The target is a bacterial DUF7352 domain-containing protein, or possibly one domain of it: MQIWKFVLDPSVDPQAVKMPKGAEILTAREQGHNVCVWALVDPEAPTECRSFEVIGTGWEVPRRSRRYIGTAQIIDGSPLVFHVFEVM

Our starting binder is a nanobody, numbered sequentially along its chain: EVQLLESGGGEVQPGGSLRLSCAASGFTVSSSLMSWYRQAPGKQREWVSTIWRTGFTLYAESVKGRFTISRDNAKNTLYLQMSSLRAEDTAVYYCAKLKSDVIKKPSSEEDFYYWGQGTLVTVKP

This is the structural model for those sequences.
Amino acid sequence: MQIWKFVLDPSVDPQAVKMPKGAEILTAREQGHNVCVWALVDPEAPTECRSFEVIGTGWEVPRRSRRYIGTAQIIDGSPLVFHVFEVM
Amino acid sequence: EVQLLESGGGEVQPGGSLRLSCAASGFTVSSSLMSWYRQAPGKQREWVSTIWRTGFTLYAESVKGRFTISRDNAKNTLYLQMSSLRAEDTAVYYCAKLKSDVIKKPSSEEDFYYWGQGTLVTVKP
């Protein structure tokens, strides 16, 4: 088992992220000026797609099943806050 | 063989404008997270702007409203349009491409990106 980092895009639509099957999502935060999620993975497991949303404060949020992962604050620029969810 | 070649720097009067270009090869700019950074004499490299694969853009507060990041997919080129330039904008400007959206090993921040060689912008006092 290893911990891998995945860089996400701010987006109004869910984004597919390839991960080893059975990955355990740990947290999401900023690192530098990037929105990141970390997961505990089995590097030898086959890949699957997981679906994430990266939603800015004040954006319209569609109704759907989602699980909150974490919040990223990019403080070097205008205070921009993104909330990361996994779509269930 | 990722290559990034910045151009468009030079001397400019306060209040002036410049457009920086970053010609890319070995990858497609629209499929990558692309950023501009700058380094003033005696200072650490500082983030200026990012354009994400989705086209979303962010700017450092110090340049917001004055600088615009963009890309031209036909020319495979990243741009930074700078206007209302000030003495504090004097720096070497760097184009940066995120190496990978998956990181499997410890790495320093500099190792996250491929970097160009930089182009000097001087705003006269």

The site has two parts. The nanobody's CDR3 loop runs along the target strand from Trp4 to Val7, pairing backbone to backbone. Its CDR2 meets the target's Asp9 and Pro10 loop and a hydrophobic patch that includes Trp59, Leu80 and Phe82. All structures and binding outcomes here are computed predictions, and none has been measured. Each design is built on the best so far, the incumbent, and compared with it.

We begin with Trp52Gln and Tyr59Thr in the binder. Trp52 lies against the target's Asp9 and Pro10, while Tyr59 grazes its Gly77 and Ser78. The pair is predicted to destabilize the complex greatly. No reliable pose emerges, but glutamine may be a poor substitute for a broad ring against proline.

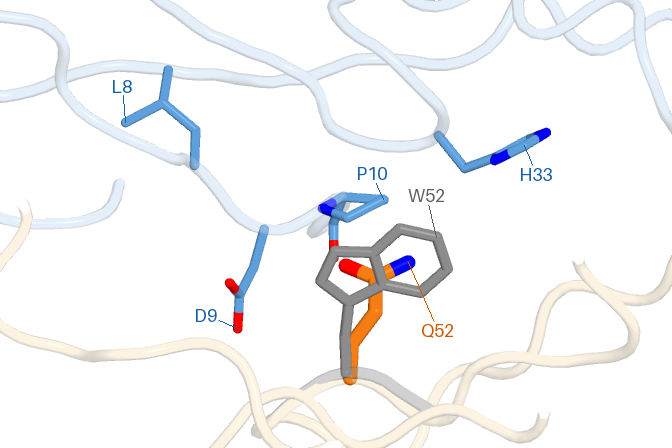
Trp52Gln is laid onto the incumbent's pose, with the old side chain gray, the new one orange, and target Leu8, Asp9, Pro10 and His33 blue. Throughout, dashed lines are the polar contacts of just the one model drawn; the discussion ignores those that don't recur across predictions.

Next come Leu58Tyr and Ile103Val. Leu58 touches target Leu80 and Phe82, and Ile103 rests on target Lys5, pairing with its backbone. Predicted stability hardly moves, so the incumbent stays. The tyrosine contacts target Ile74 and Leu80 and hydrogen-bonds to the His33 backbone, perhaps an even trade, while valine keeps the Lys5 contacts.

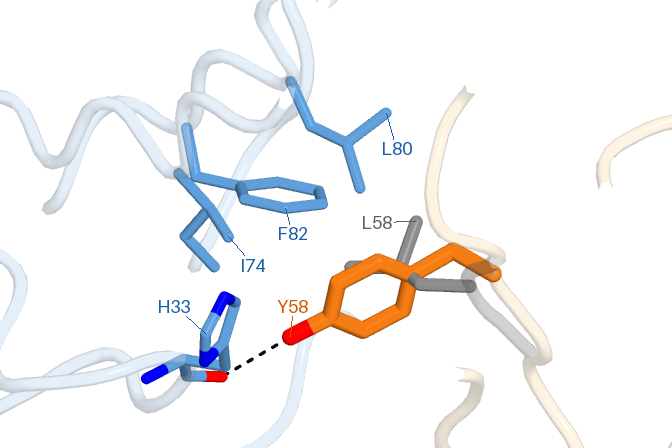
Leu58Tyr is shown with target His33, Ile74, Leu80 and Phe82.

Leu98Thr and Lys104Tyr alter CDR3 residues that lean on target Val7 and Trp4, respectively. This design is predicted to destabilize the complex severely. It has no dependable pose, and disturbed packing at either spot could be responsible.

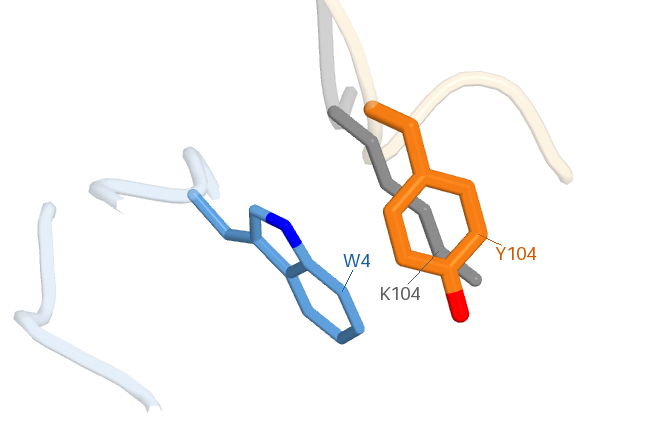
Lys104Tyr is overlaid on the incumbent's pose beside target Trp4.

Now take Leu33Phe and Leu98Ile. Leu33, in CDR1, only brushes target Val7 and Asn34, while Leu98 sits against Val7. The prediction is a less stable complex. Phenylalanine reaches target Val7, Leu8 and Asp9, but isoleucine largely loses Val7, suggesting that shape matters at position 98 as well as hydrophobicity.

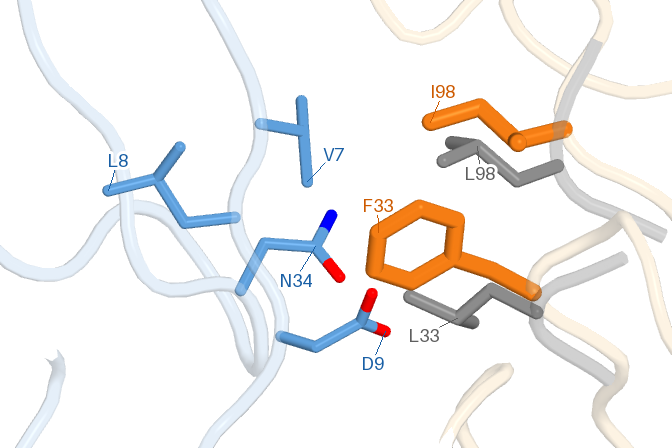
Leu33Phe and Leu98Ile appear with target Val7, Leu8, Asp9 and Asn34.

Lys104Pro replaces the lysine on target Trp4, and Ser107Thr changes a residue with no steady target contact. Together they are predicted to destabilize the complex sharply. No trustworthy pose results, though proline could plausibly distort the backbone next to the paired strand.

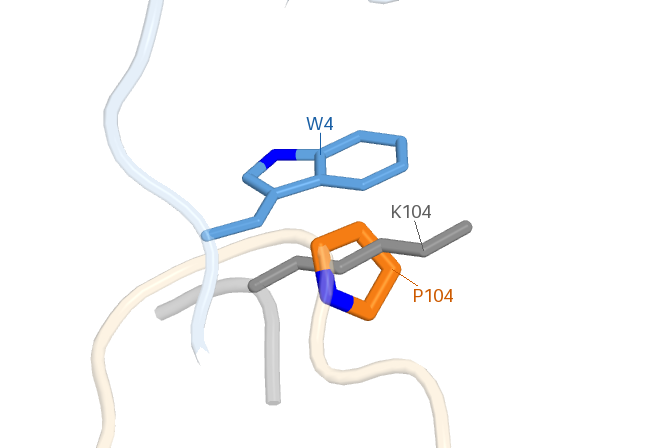
Lys104Pro is shown beside target Trp4.

Back in CDR2, we have Thr54Val and Phe56Trp. Thr54 touches target Asp9 and hydrogen-bonds to the Pro10 backbone, and Phe56 nestles among target Pro10, Trp59 and Phe82. These changes are predicted to destabilize the complex. Valine lacks the hydroxyl for that bond, and the new tryptophan loses Pro10. Binder Trp52 gains target Ile74, apparently too little to offset a looser hold on the loop.

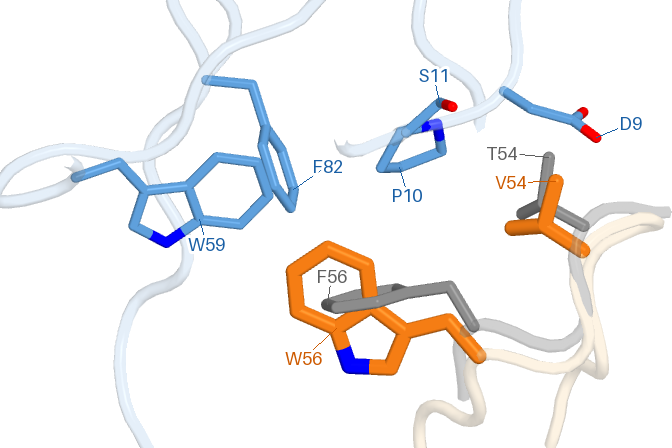
Phe56Trp and Thr54Val appear with target Asp9, Pro10, Ser11, Trp59 and Phe82.

What about Leu58Lys and Lys104Val? The leucine contacts target Leu80 and Phe82, and the original lysine contacts target Trp4. A large destabilization is predicted, with no reliable pose. Putting a charge on a hydrophobic patch is probably costly, although the valine may share the blame.

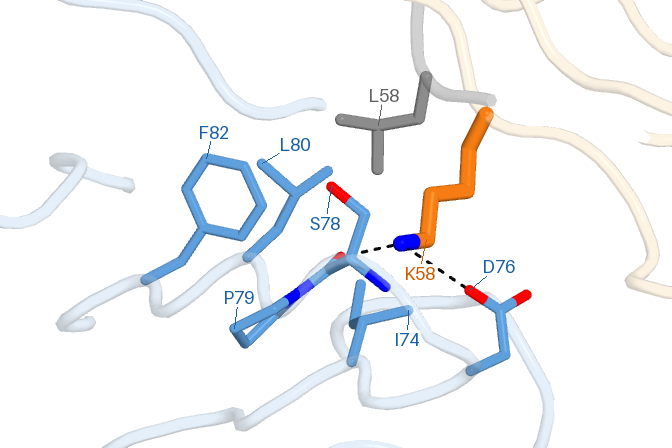
Leu58Lys is shown with target Ile74, Asp76, Leu80 and Phe82.

Arg53Leu comes with Leu98Tyr. Arg53 holds target Asp9 through a salt bridge and a backbone hydrogen bond, and Leu98 meets target Val7. The complex is predicted to be far less stable, and its geometry is uncertain. Leucine cannot form the salt bridge, and tyrosine may be too bulky for position 98.

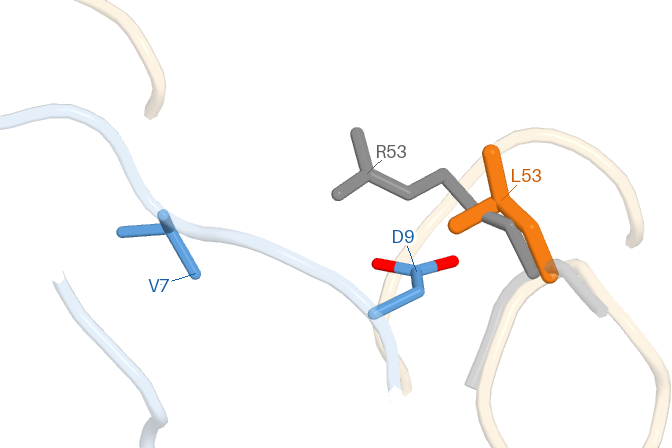
Arg53Leu is laid onto the incumbent's pose near target Val7 and Asp9.

Another design pairs Trp52Gln, at target Asp9 and Pro10, with Val102Met, whose valine rests on target Phe6. It is predicted to destabilize the complex heavily, leaving no credible pose. Suspicion falls on the loss of Trp52 again, though neither design isolates it.

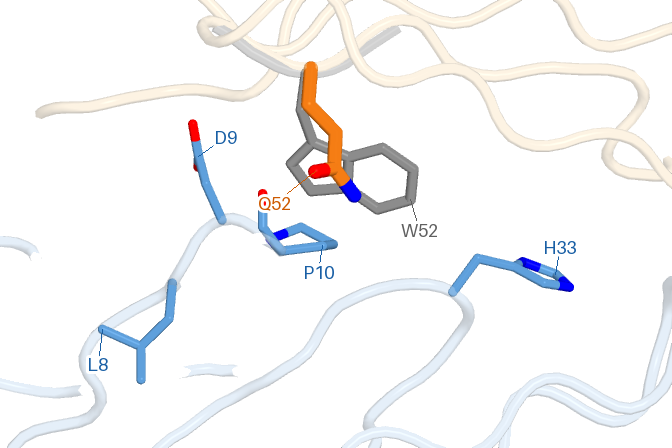
Trp52Gln is overlaid on the incumbent's pose with target Leu8, Asp9, Pro10 and His33.

Leu33Phe and Leu98Asp revisit the two leucines near target Val7, the first grazing it and the second packed against it. Predicted stability falls steeply. There is no firm pose to inspect, but Leu33Phe fared less badly with isoleucine at 98, suggesting that a carboxylate suits this nonpolar contact poorly.

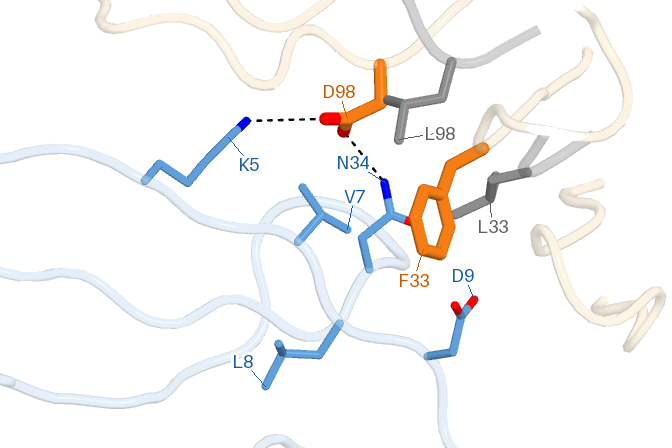
Leu33Phe and Leu98Asp appear with target Lys5, Val7, Leu8, Asp9 and Asn34.

Consider Phe56Trp with Lys104Asn. Phe56 spans target Pro10, Trp59 and Phe82, and Lys104 lies on target Trp4. The pair is predicted to destabilize the complex. Asparagine still touches Trp4, but the new tryptophan keeps only target Trp59, so the larger ring seems to fit less well.

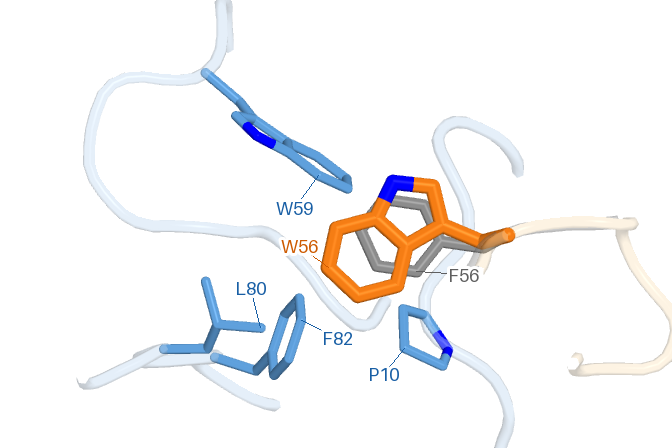
Phe56Trp is shown with target Pro10, Trp59, Leu80 and Phe82.

Then we have Asp101Trp and Tyr113Gln. Asp101 pairs its backbone with that of target Val7, and Tyr113 hydrogen-bonds to target Asn34. The complex is predicted to be about as stable as before, and the incumbent stays. Tryptophan preserves the pairing and adds packing against target Val7 and Asp9, while glutamine loses Asn34. A gain and a loss may be cancelling.

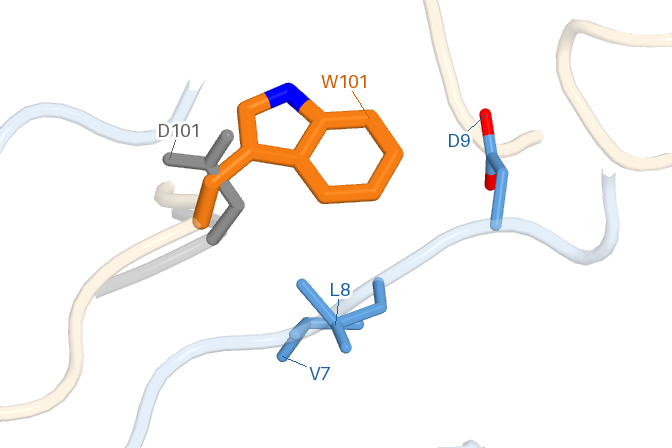
Asp101Trp appears beside target Val7, Leu8 and Asp9.

Thr54Arg and Ile103Val change the threonine at target Asp9 and Pro10 and the isoleucine at target Lys5. This design is predicted to stabilize the complex and becomes the incumbent. Arg54 extends along target Asp9, Ser11 and Gln15, hydrogen-bonding to Ser11 and, through its own backbone, to Asp9. Binder Arg53 gains a bond to the target's Val7 backbone. Since valine merely keeps the Lys5 contacts, arginine's longer polar reach is the likelier cause.

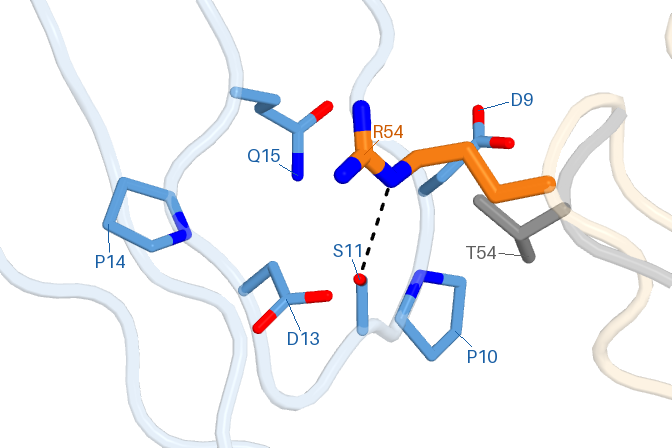
Thr54Arg is shown with target Asp9, Pro10, Ser11, Asp13, Pro14 and Gln15.

On that background, Val103Ile restores isoleucine against target Lys5, and Phe112Glu replaces a ring resting on target Gln31. The prediction is a more stable complex, so both are carried forward. Position 103 keeps its contacts, Glu112 forms a salt bridge with target Lys5, and binder Glu61 gains a backbone pairing with target Asp76. The new charge pair is a plausible source of the gain.

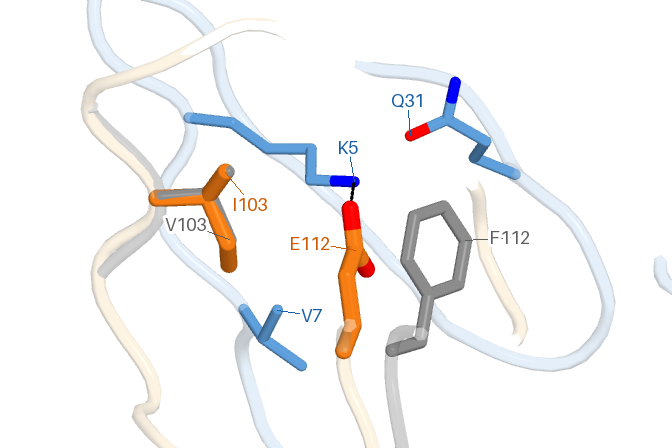
Val103Ile and Phe112Glu appear with target Lys5, Val7 and Gln31.

Next are Tyr59Trp and Asp101Tyr. In this incumbent, binder Tyr59 pairs backbones with target Ser78, as Asp101 does with target Val7. The changes are predicted to stabilize the complex, and both are kept. Tyr101 retains its pairing, lies against Val7 and hydrogen-bonds to target Asp9, while binder Trp59 only skims target Ile75. Binder Arg54 gains bonds to target Ser11 and the Asp13 backbone, though both arginines lose their backbone bonds to Asp9, and Arg53 its bond to Val7. Tyrosine's mix of ring and hydroxyl may explain the improvement, but it is not tested alone.

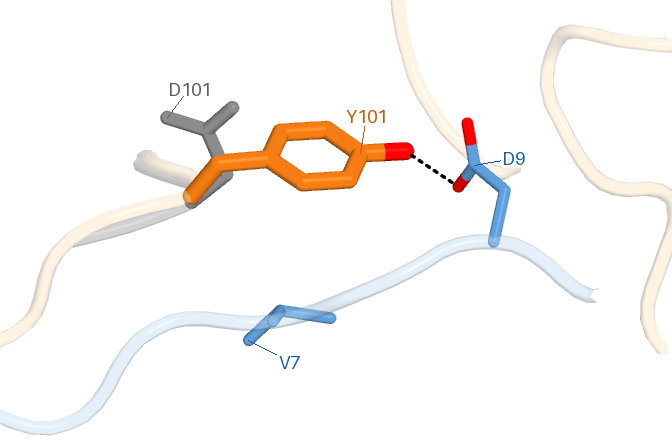
Asp101Tyr is shown with target Val7 and Asp9.

Now come Trp52Glu and Arg53His. Trp52 covers target Asp9, Pro10 and Ile74, and Arg53 makes the salt bridge to Asp9. This design is predicted to destabilize the complex greatly and yields no dependable pose. Losing both a ring and a positive charge, while placing an acid near Asp9, is probably unfavorable.

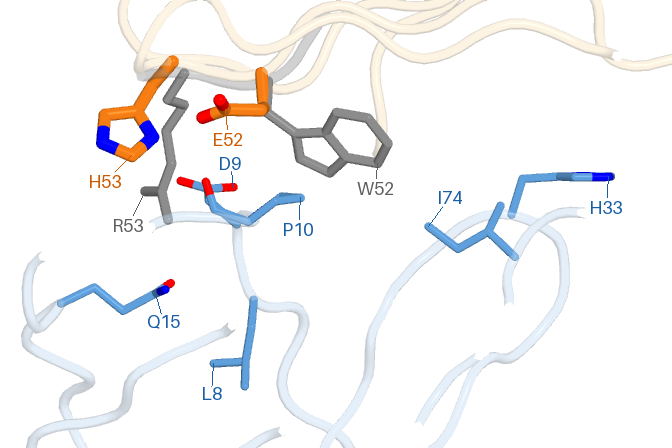
Trp52Glu and Arg53His are laid onto the incumbent's pose near target Asp9, Pro10, His33 and Ile74.

Arg53Lys and Ile103Trp alter the partners of target Asp9 and Lys5, respectively. Predicted stability is essentially unchanged, so neither is kept. Lys53 has a backbone hydrogen bond to Asp9 in place of the salt bridge, and Trp103 preserves the Lys5 contacts. Binder Arg54 lets go of target Asp13 and returns to Asp9, which may compensate.

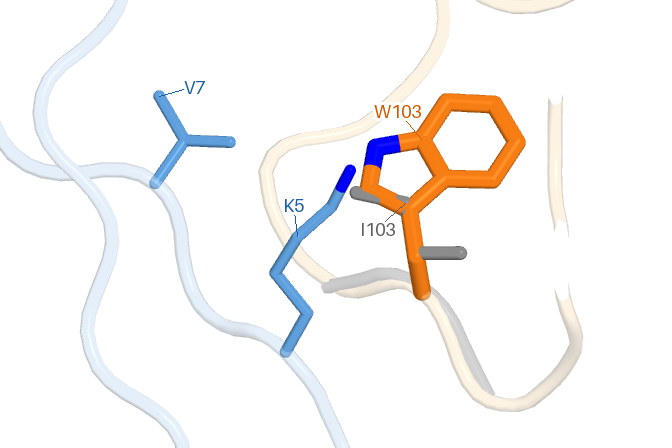
Ile103Trp appears beside target Lys5 and Val7.

Take Val102Tyr and Lys104Ser, where the old residues touch target Phe6 and Trp4, respectively. They are predicted to destabilize the complex. Tyrosine reaches both target rings and serine still meets Trp4, so the contacts do not explain the loss.

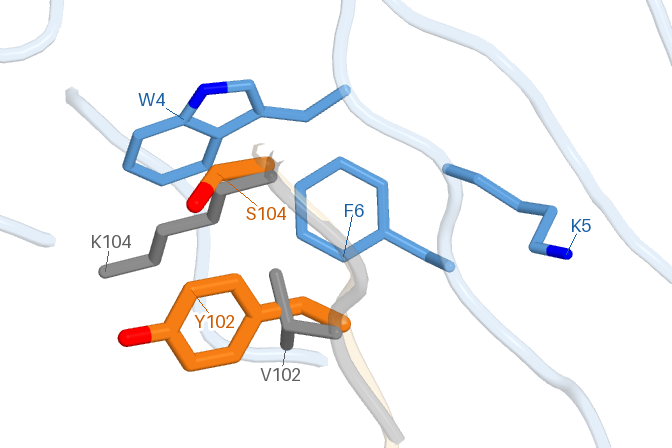
Val102Tyr and Lys104Ser are shown with target Trp4, Lys5 and Phe6.

The best design overall carries Thr54Arg, Tyr59Trp, Asp101Tyr and Phe112Glu. Its interface is modelled with confidence, and it is predicted to form a far more stable complex than the starting nanobody.

Here is its sequence: EVQLLESGGGEVQPGGSLRLSCAASGFTVSSSLMSWYRQAPGKQREWVSTIWRRGFTLWAESVKGRFTISRDNAKNTLYLQMSSLRAEDTAVYYCAKLKSYVIKKPSSEEDEYYWGQGTLVTVKP

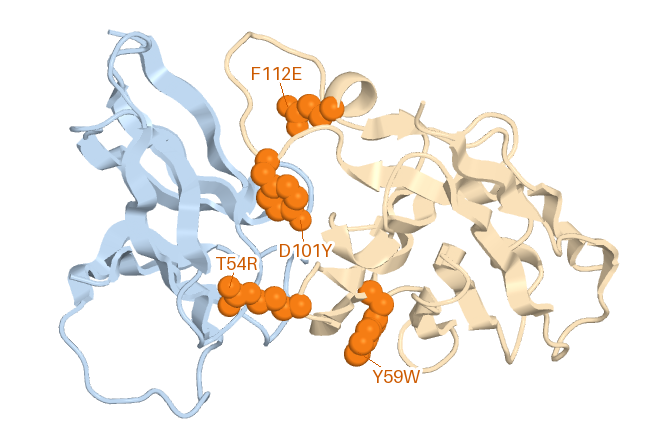
The whole final complex shows the target in pale blue and the binder in pale orange, with side chains that differ from the start as orange spheres.

So what does this target want? Along its strand, the predictions favor backbone pairing from binder positions 101 and 103 to target Val7 and Lys5. Position 103 accepts isoleucine, valine or tryptophan, and 101 accommodates an aromatic ring, with tyrosine also bonding to target Asp9. Around that pairing, they favor binder Leu98 on Val7, Val102 on Phe6, Lys104 on Trp4, and an acid at 112 facing Lys5.

In CDR2, the predictions favor Trp52 over target Pro10, a positive residue at 53 near target Asp9, and arginine at 54 reaching along the target loop. The hydrophobic patch suits binder Phe56, with leucine or tyrosine at 58.

They argue against glutamine or glutamate at 52, tryptophan at 56, lysine at 58, and every replacement tried for Leu98 or Lys104. Because the changes all came in pairs, these preferences for individual positions remain inferences.